The starting design was a 76-residue minibinder directed against a DUF2958 domain-containing protein from Spirochaetota.

Target sequence: MILLPLEIEEQIPLLYSTENYKPENVSVIIKYFYPCGSATWYVTEYSPADKLFFGFAELLRGEGELGYFSLAELSNFKDKYGIGIERDVNFSGCLLQVILNGKRP

Starting binder sequence: SSLRENAPPETKERADELFAEVKRLKAEVAKNPDPDVQLALIAAKAKAIKYIKDNPDLRKRGGVQFVYFDGRWERI

Here is the predicted structure of the unmutated complex.
């Protein structure tokens, strides 16, 4: 699947642009997930120049943290069955505060 | 959450720990590219890079070695 369609890319705030906002004022635009495990990524910022996301990356439930991760890392991941990371097409967005408070929409 | 703070001495120790974990996981992926280890590497890098970007005054002592730039990981 296409992880970052152009119309979605154009809607993501530029990298660093929400740096000084409180989480209740920061929108999560994209959810990525690994369908065969618990790993999820909630994206709030993107640099088209660097192909780099900022958001909440969580490998194991309860161990998520804000961080930077690349489109290439997500796109290139394949498990032994050829299953990769997917974009949740049913994700309708949320505030970053929702994620930091422990909810996983 | 605060995205930027000055770098106290314990902050440098934390950066060293985060990049040591990245180095360990890179070595593990090289030996055995298991999907769980690959995902762990992605997560460890994400955390380590944020810590360095949040602490620009942090002086490196061989520990802070990568930032993502122009589609690739760069040593710093």
């Amino acid at each position: 699947m296409i992880l970052l369609p152009l119309e979605i890319e154009e809607q993501i705030p530029l990298l660093y642009s929400t740096e000084n906002y409180k989480p209740e004022n920061v929108s999560v635009i994209i959810k990525y997930f690994y369908p065969c495990g618990s790993a999820t990524w909630y994206v709030t910022e993107y640099s088209p120049a660097d192909k780099l996301f900022f958001g909440f990356a969580e490998l194991l439930r309860g161990e998520g943290e804000l961080g930077y991760f690349s489109l290439a890392e997500l796109s290139n991941f394949k498990d032994k069955y050829g299953i990769g990371i997917e974009r949740d097409v049913n994700f309708s967005g949320c505030l970053l505060q929702v994620i930091l408070n422990g909810k996983r929409p | 959450s605060s995205l930027r703070e000055n770098a106290p001495p314990e902050t440098k120790e934390r950066a060293d720990e985060l990049f040591a974990e990245v180095k360990r996981l890179k070595a593990e992926v090289a030996k055995n590219p298991d999907p769980d280890v690959q995902l762990a590497l992605i997560a460890a890098k994400a955390k380590a890079i944020k810590y360095i970007k949040d602490n620009p005054d942090l002086r490196k002592r061989g520990g802070v070695q990568f930032v993502y730039f122009d589609g690739r990981w760069e040593r710093i």

All structures and outcomes described here were computed predictions, not laboratory measurements.

The binder met the target mainly through its second helix. At one end, binder P35 and Q38 lay against target F77, and binder L39 sat among target Y34, W41, L59 and F77. Midway along, binder I42 and K45 engaged E73 on a target helix. Binder A46, K47, I49, K50 and K53 then followed the target strand running from E65 to Y68. Outside the helix, binder D70 and W73 made hydrogen bonds to target D50 and E73, respectively. Each mutation was made on the best design available at that point, termed the template.

## Design 1: V64I

V64I reduced predicted binding. The valine, in a binder loop, had no consistent contact with the target, and the isoleucine variant could not be placed reliably. The contacts did not explain the loss, and the starting design remained the template.

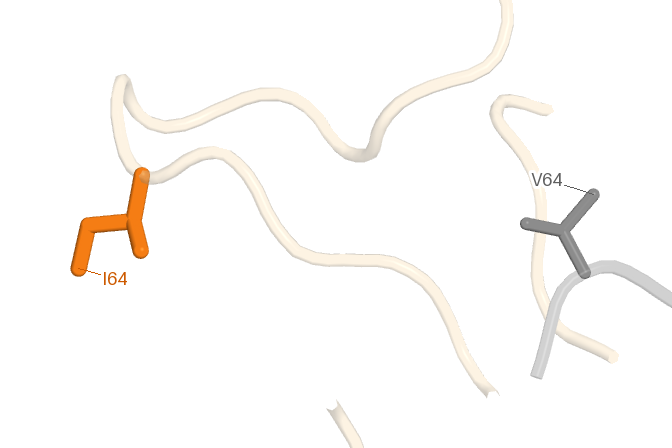
V64I laid onto the template's pose, with the old side chain in gray and the new in orange; target residues, otherwise blue, were too distant to be drawn. In every panel, a dashed line is a polar contact in that particular model; the discussion ignores those that don't recur across predictions.

## Design 2: D70I

D70I gave a poorer predicted binder and was discarded. Binder loop residue D70 had made a backbone hydrogen bond to target D50, whereas the variant had no well-defined binding mode. Isoleucine may have favored a different loop shape or exposed a hydrophobic group to solvent.

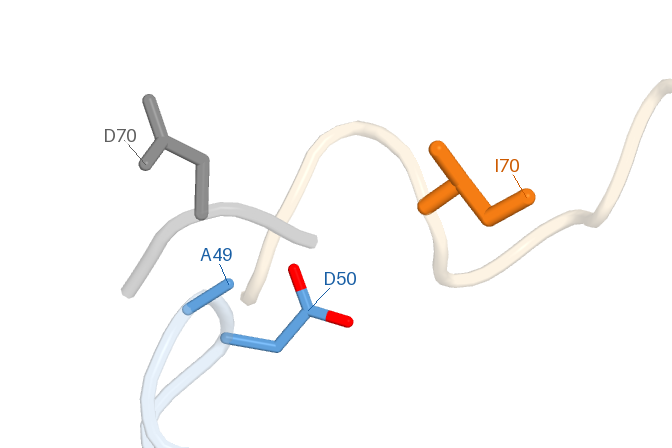
D70I laid onto the template's pose, with target A49 and D50.

## Design 3: A43F

A43F greatly improved predicted binding. The alanine in helix 2 had only grazed target L59, while phenylalanine reached target A39, W41, A57, E58 and L59. The ring probably filled a largely hydrophobic space that a methyl group had left vacant, extending the buried patch around binder L39. This design became the template.

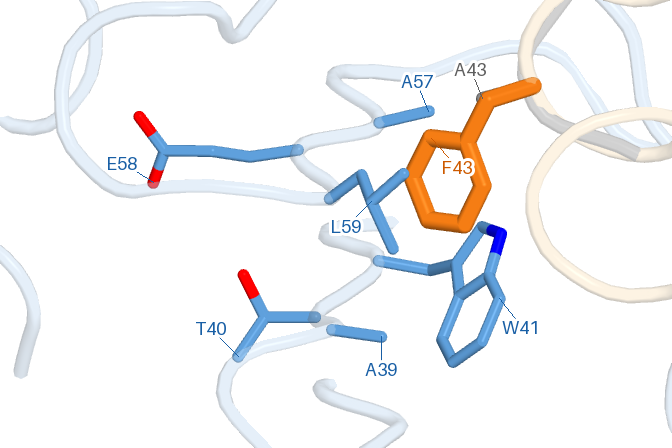
A43F with target A39, T40, W41, A57, E58 and L59.

## Design 4: L39I

L39I was predicted to be very harmful. Isoleucine kept the leucine's contacts with target Y34, W41 and F77 but exchanged target L59 for A39. Binder L3 gained contact with target F54, while the backbone hydrogen bond between binder A46 and target Y68 disappeared. Branching closer to the backbone may have prevented the helix from seating properly, despite the similar size and hydrophobicity. Leucine was retained.

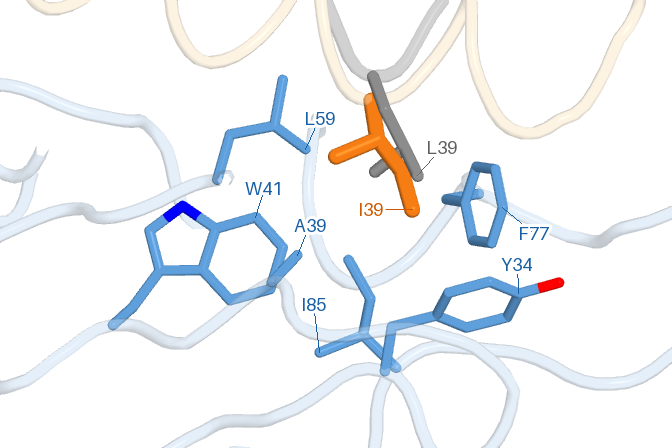
L39I with target Y34, A39, W41, L59, F77 and I85.

## Design 5: K53F

Predicted binding was reduced by K53F. The lysine, late in helix 2, had hydrogen-bonded to target Y16 and rested against Y68. Phenylalanine touched both tyrosines and target L52 but could not supply that hydrogen bond. Binder K50 also lost target F54, although binder L3 and R59 gained target V26 and Y16, respectively. The added packing apparently did not make up for the polar interaction, and the template was kept.

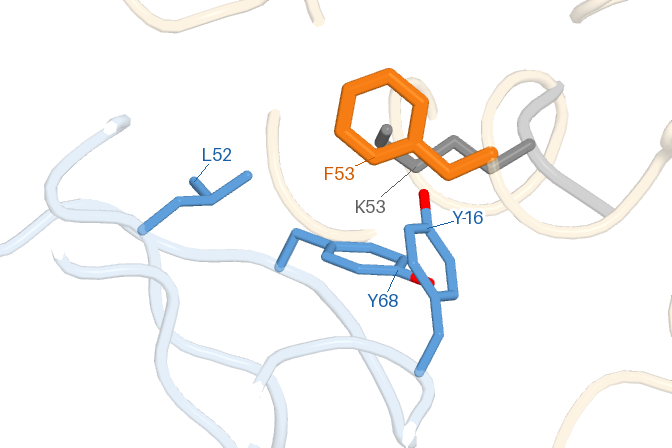
K53F with target Y16, L52 and Y68.

## Design 6: I49R

I49R produced a better predicted binder. Isoleucine at this helix 2 position had contacted only target Y68. Arginine preserved that contact, reached target L52, hydrogen-bonded to the Y68 backbone and formed a salt bridge with target E73. The pose shifted, and binder K53 traded its hydrogen bond to target Y16 for a salt bridge with E19. Arginine probably suited the site because its long stem could lie on nonpolar surface while its charged tip found polar partners. The template now carried A43F+I49R.

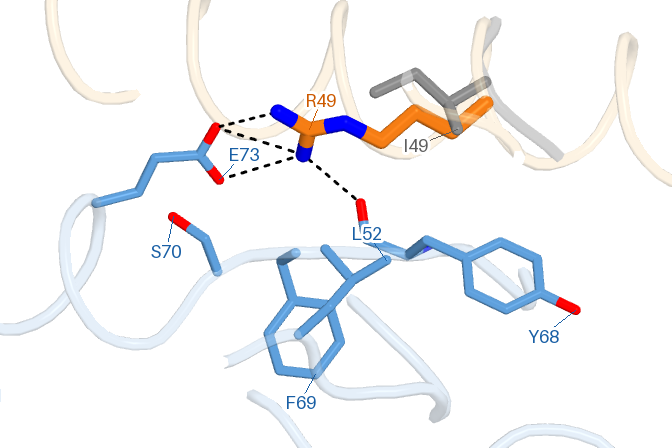
I49R with target L52, Y68, F69, S70 and E73.

## Design 7: L39D

L39D sharply reduced predicted binding and was not kept. Leucine had nestled among target Y34, W41, L59 and F77; with aspartate, no dependable complex was obtained. A short, charged side chain would be expected to lose this packing and to be costly to bury away from water.

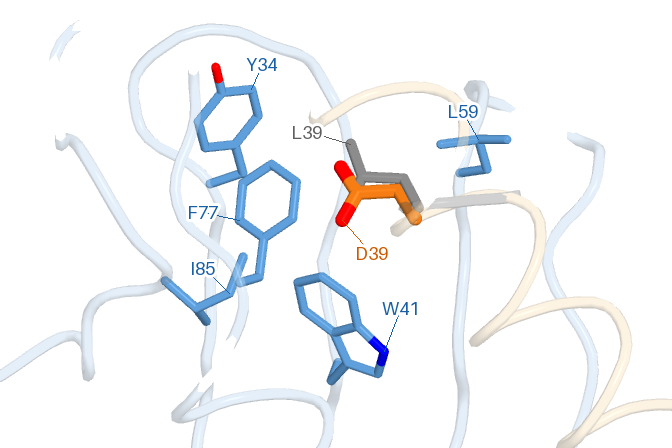
L39D laid onto the template's pose, with target Y34, W41, L59, F77 and I85.

## Design 8: L39Y

The L39Y design was a much poorer predicted binder, so the template stood. Its position on the target was uncertain, leaving no contacts to compare with those of leucine in the aromatic pocket. Tyrosine may have been too long and rigid for the space, or its hydroxyl may have lacked a partner.

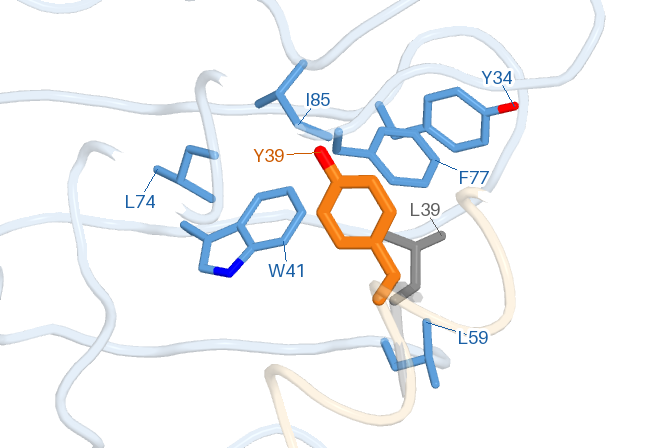
L39Y laid onto the template's pose, with target Y34, W41, L59, L74, F77 and I85.

## Design 9: I42T

With I42T, predicted binding was greatly reduced. Threonine still touched target E73, as isoleucine had, but other helix 2 contacts were lost: the salt bridge from binder K45 to target E73, and the packing of binder R49 and K53 against target L52 and Y16. New contacts from binder L3 and R4 did not compensate. The smaller, more polar residue may have supported the helix less well against the target. The mutation was discarded.

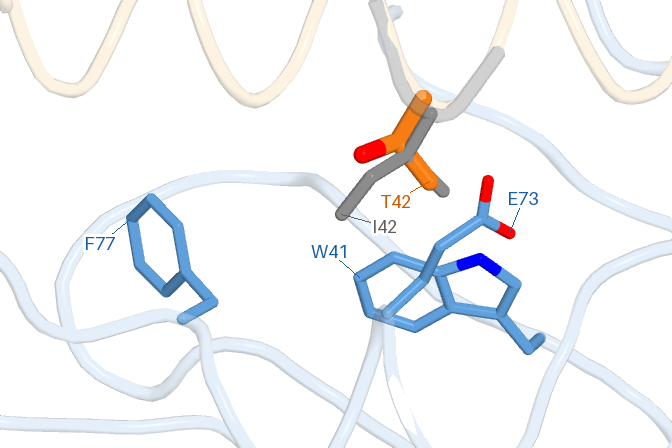
I42T with target W41, E73 and F77.

## Design 10: L39N

L39N was predicted to be strongly harmful and was set aside. The leucine's fit against target Y34, W41, L59 and F77 gave way to an unresolved binding mode. Because asparagine is neutral, the result suggested that polarity and lost hydrophobic bulk were enough to disrupt this site, even without the charge of aspartate.

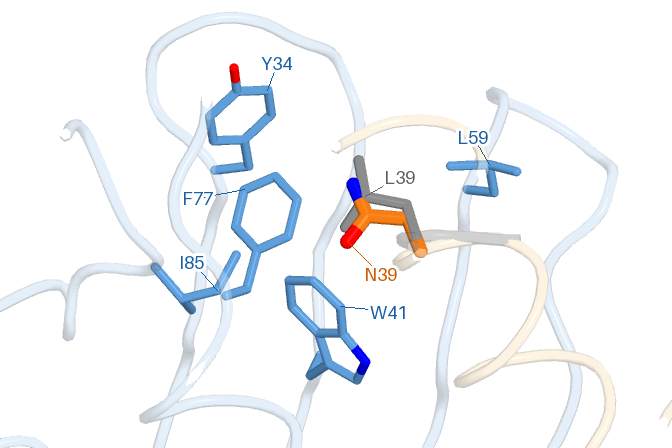
L39N laid onto the template's pose, with target Y34, W41, L59, F77 and I85.

## Design 11: I42V

I42V reduced predicted binding. Valine maintained the contact with target E73, but the salt bridge between binder K53 and target E19 was lost. The penalty was smaller than with the similarly shaped threonine, suggesting that both size and hydrophobicity mattered at binder position 42. Isoleucine stayed in the template.

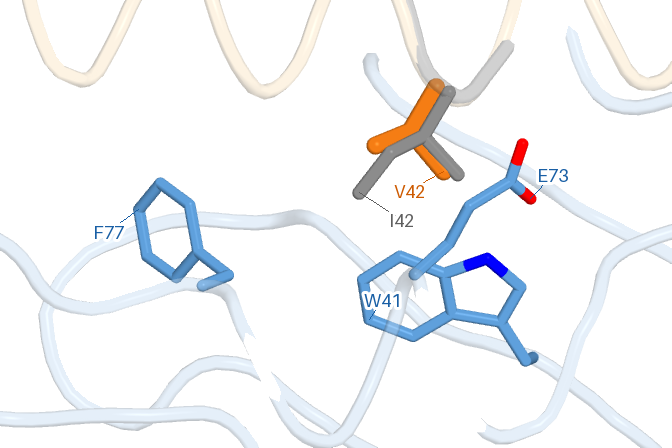
I42V with target W41, E73 and F77.

## Design 12: P35A

P35A left predicted binding essentially unchanged. Early in helix 2, alanine lay against target F77 and D79 just as proline had. Binder S2 and L3 gained hydrogen bonds to the backbone of target E19, and L3 reached target L96, while binder K53 lost target Y16 and E19. The proline ring appeared dispensable, but the mutation offered no clear advantage and was not carried forward.

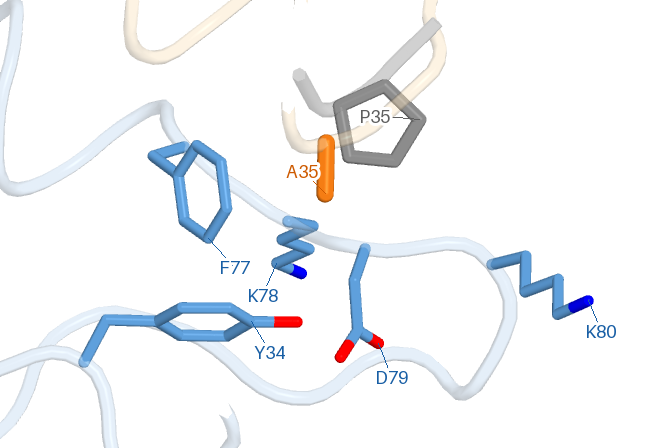
P35A with target Y34, F77, K78, D79 and K80.

## Design 13: V64I

On the A43F+I49R template, V64I improved predicted binding. The binder's loop valine by now rested against target Y68, and the longer isoleucine reached L52 as well. The same mutation had been predicted to be harmful in design 1, where valine had no stable partner. The intervening mutations, perhaps through the shift that accompanied I49R, had apparently brought the loop close enough for an extra carbon to be useful. The template became A43F+I49R+V64I.

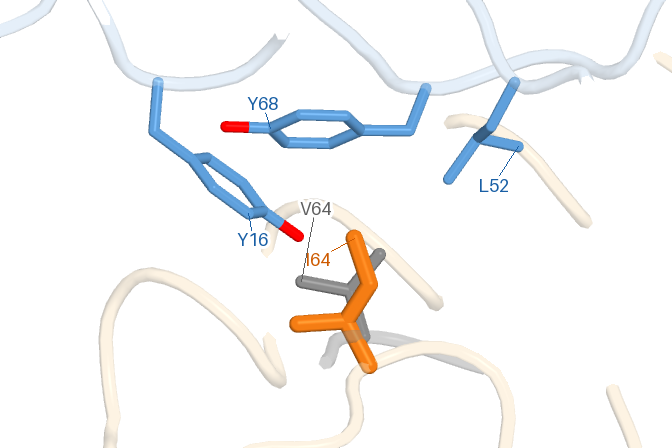
V64I with target Y16, L52 and Y68.

## Design 14: K50L

K50L yielded a poorer predicted binder. The helix 2 lysine had stretched across target F54, L66, G67 and Y68, whereas leucine contacted only L66 and Y68. Binder S2 gained a hydrogen bond to the target E19 backbone, and binder L3 met target F54 and L96, without offsetting the loss. Lysine probably contributed through its long, flexible stem, which a shorter branched residue could not replace, and it was retained.

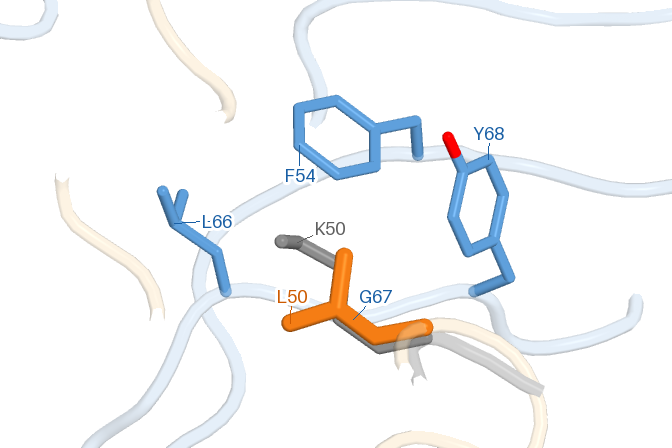
K50L with target F54, L66, G67 and Y68.

## Design 15: I64E

I64E was predicted to be harmful. Isoleucine had covered target L52 and Y68, but glutamate made no lasting contact. Binder K53 switched from its salt bridge with target E19 to a hydrogen bond with Y16, and binder R75 paired with target D50. A carboxylate was probably a poor match for the largely nonpolar patch, and the template did not change.

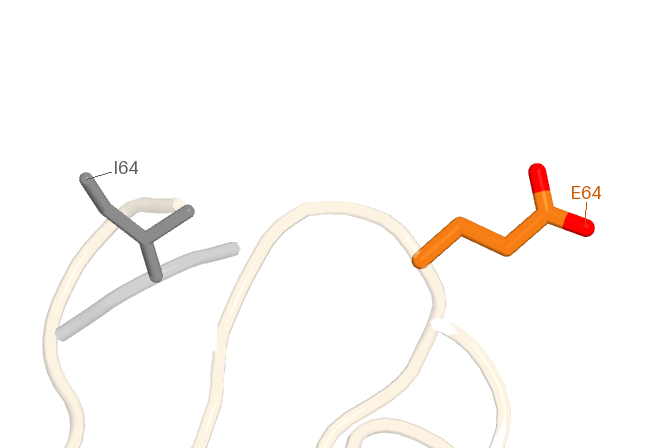
I64E, with the template binder laid onto the new pose and no target residue near enough to be drawn.

## Design 16: K53F

On the A43F+I49R+V64I template, K53F greatly reduced predicted binding and was rejected. Phenylalanine kept the contacts with target Y16 and Y68 and added L52, but gave up the salt bridge to target E19. Binder R49 and I64 both lost target L52, and binder K50 lost target F54, although the binder's N-terminus gained contacts with target E19 and P23. The penalty may have exceeded that in design 5 because the ring now removed a charge pair and also competed with its neighbors for target L52.

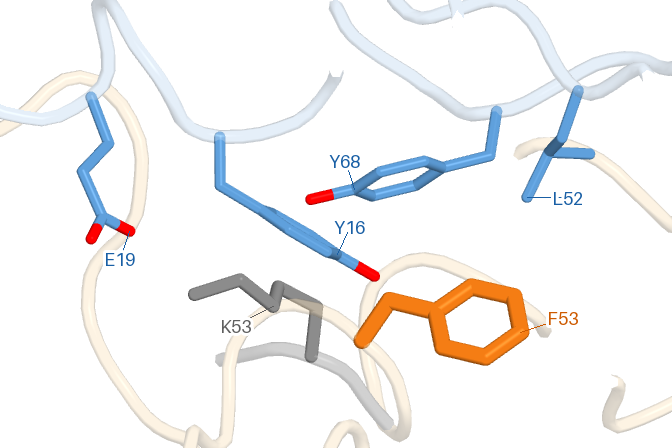
K53F with target Y16, E19, L52 and Y68.

## Final design and target preferences

The best design was design 13, A43F+I49R+V64I, a much better predicted binder than the starting design, with a confidently modelled interface.

Final binder sequence: SSLRENAPPETKERADELFAEVKRLKAEVAKNPDPDVQLALIFAKAKARKYIKDNPDLRKRGGIQFVYFDGRWERI

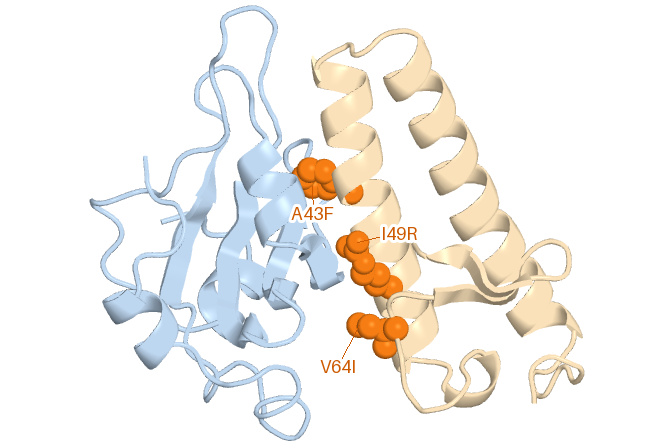
The final complex, with the target in pale blue, the binder in pale orange and the side chains of A43F+I49R+V64I as orange spheres.

The predictions favored a helix anchored by binder L39 and F43 in the hydrophobic region around target W41 and L59. Position 39 was especially demanding: leucine was strongly preferred over its isomer, a larger aromatic residue and polar or acidic residues. Position 43 benefited from an aromatic ring in place of alanine, and position 42 favored isoleucine over smaller or more polar side chains. Position 35 accepted either proline or alanine.

Farther along the helix, the predictions favored long, basic side chains. Binder R49 joined K45, which was never mutated, in pairing with target E73; binder K53 reached target E19; and binder K50 lay across target F54 and the L66 to Y68 strand. At binder loop position 64, isoleucine was favored against target L52 and Y68, but only on the template carrying F43 and R49. The changes to avoid, by these predictions, were replacing binder L39, shrinking I42, introducing an acid at position 64, and exchanging K50, K53 or D70 for the hydrophobic residues tried there.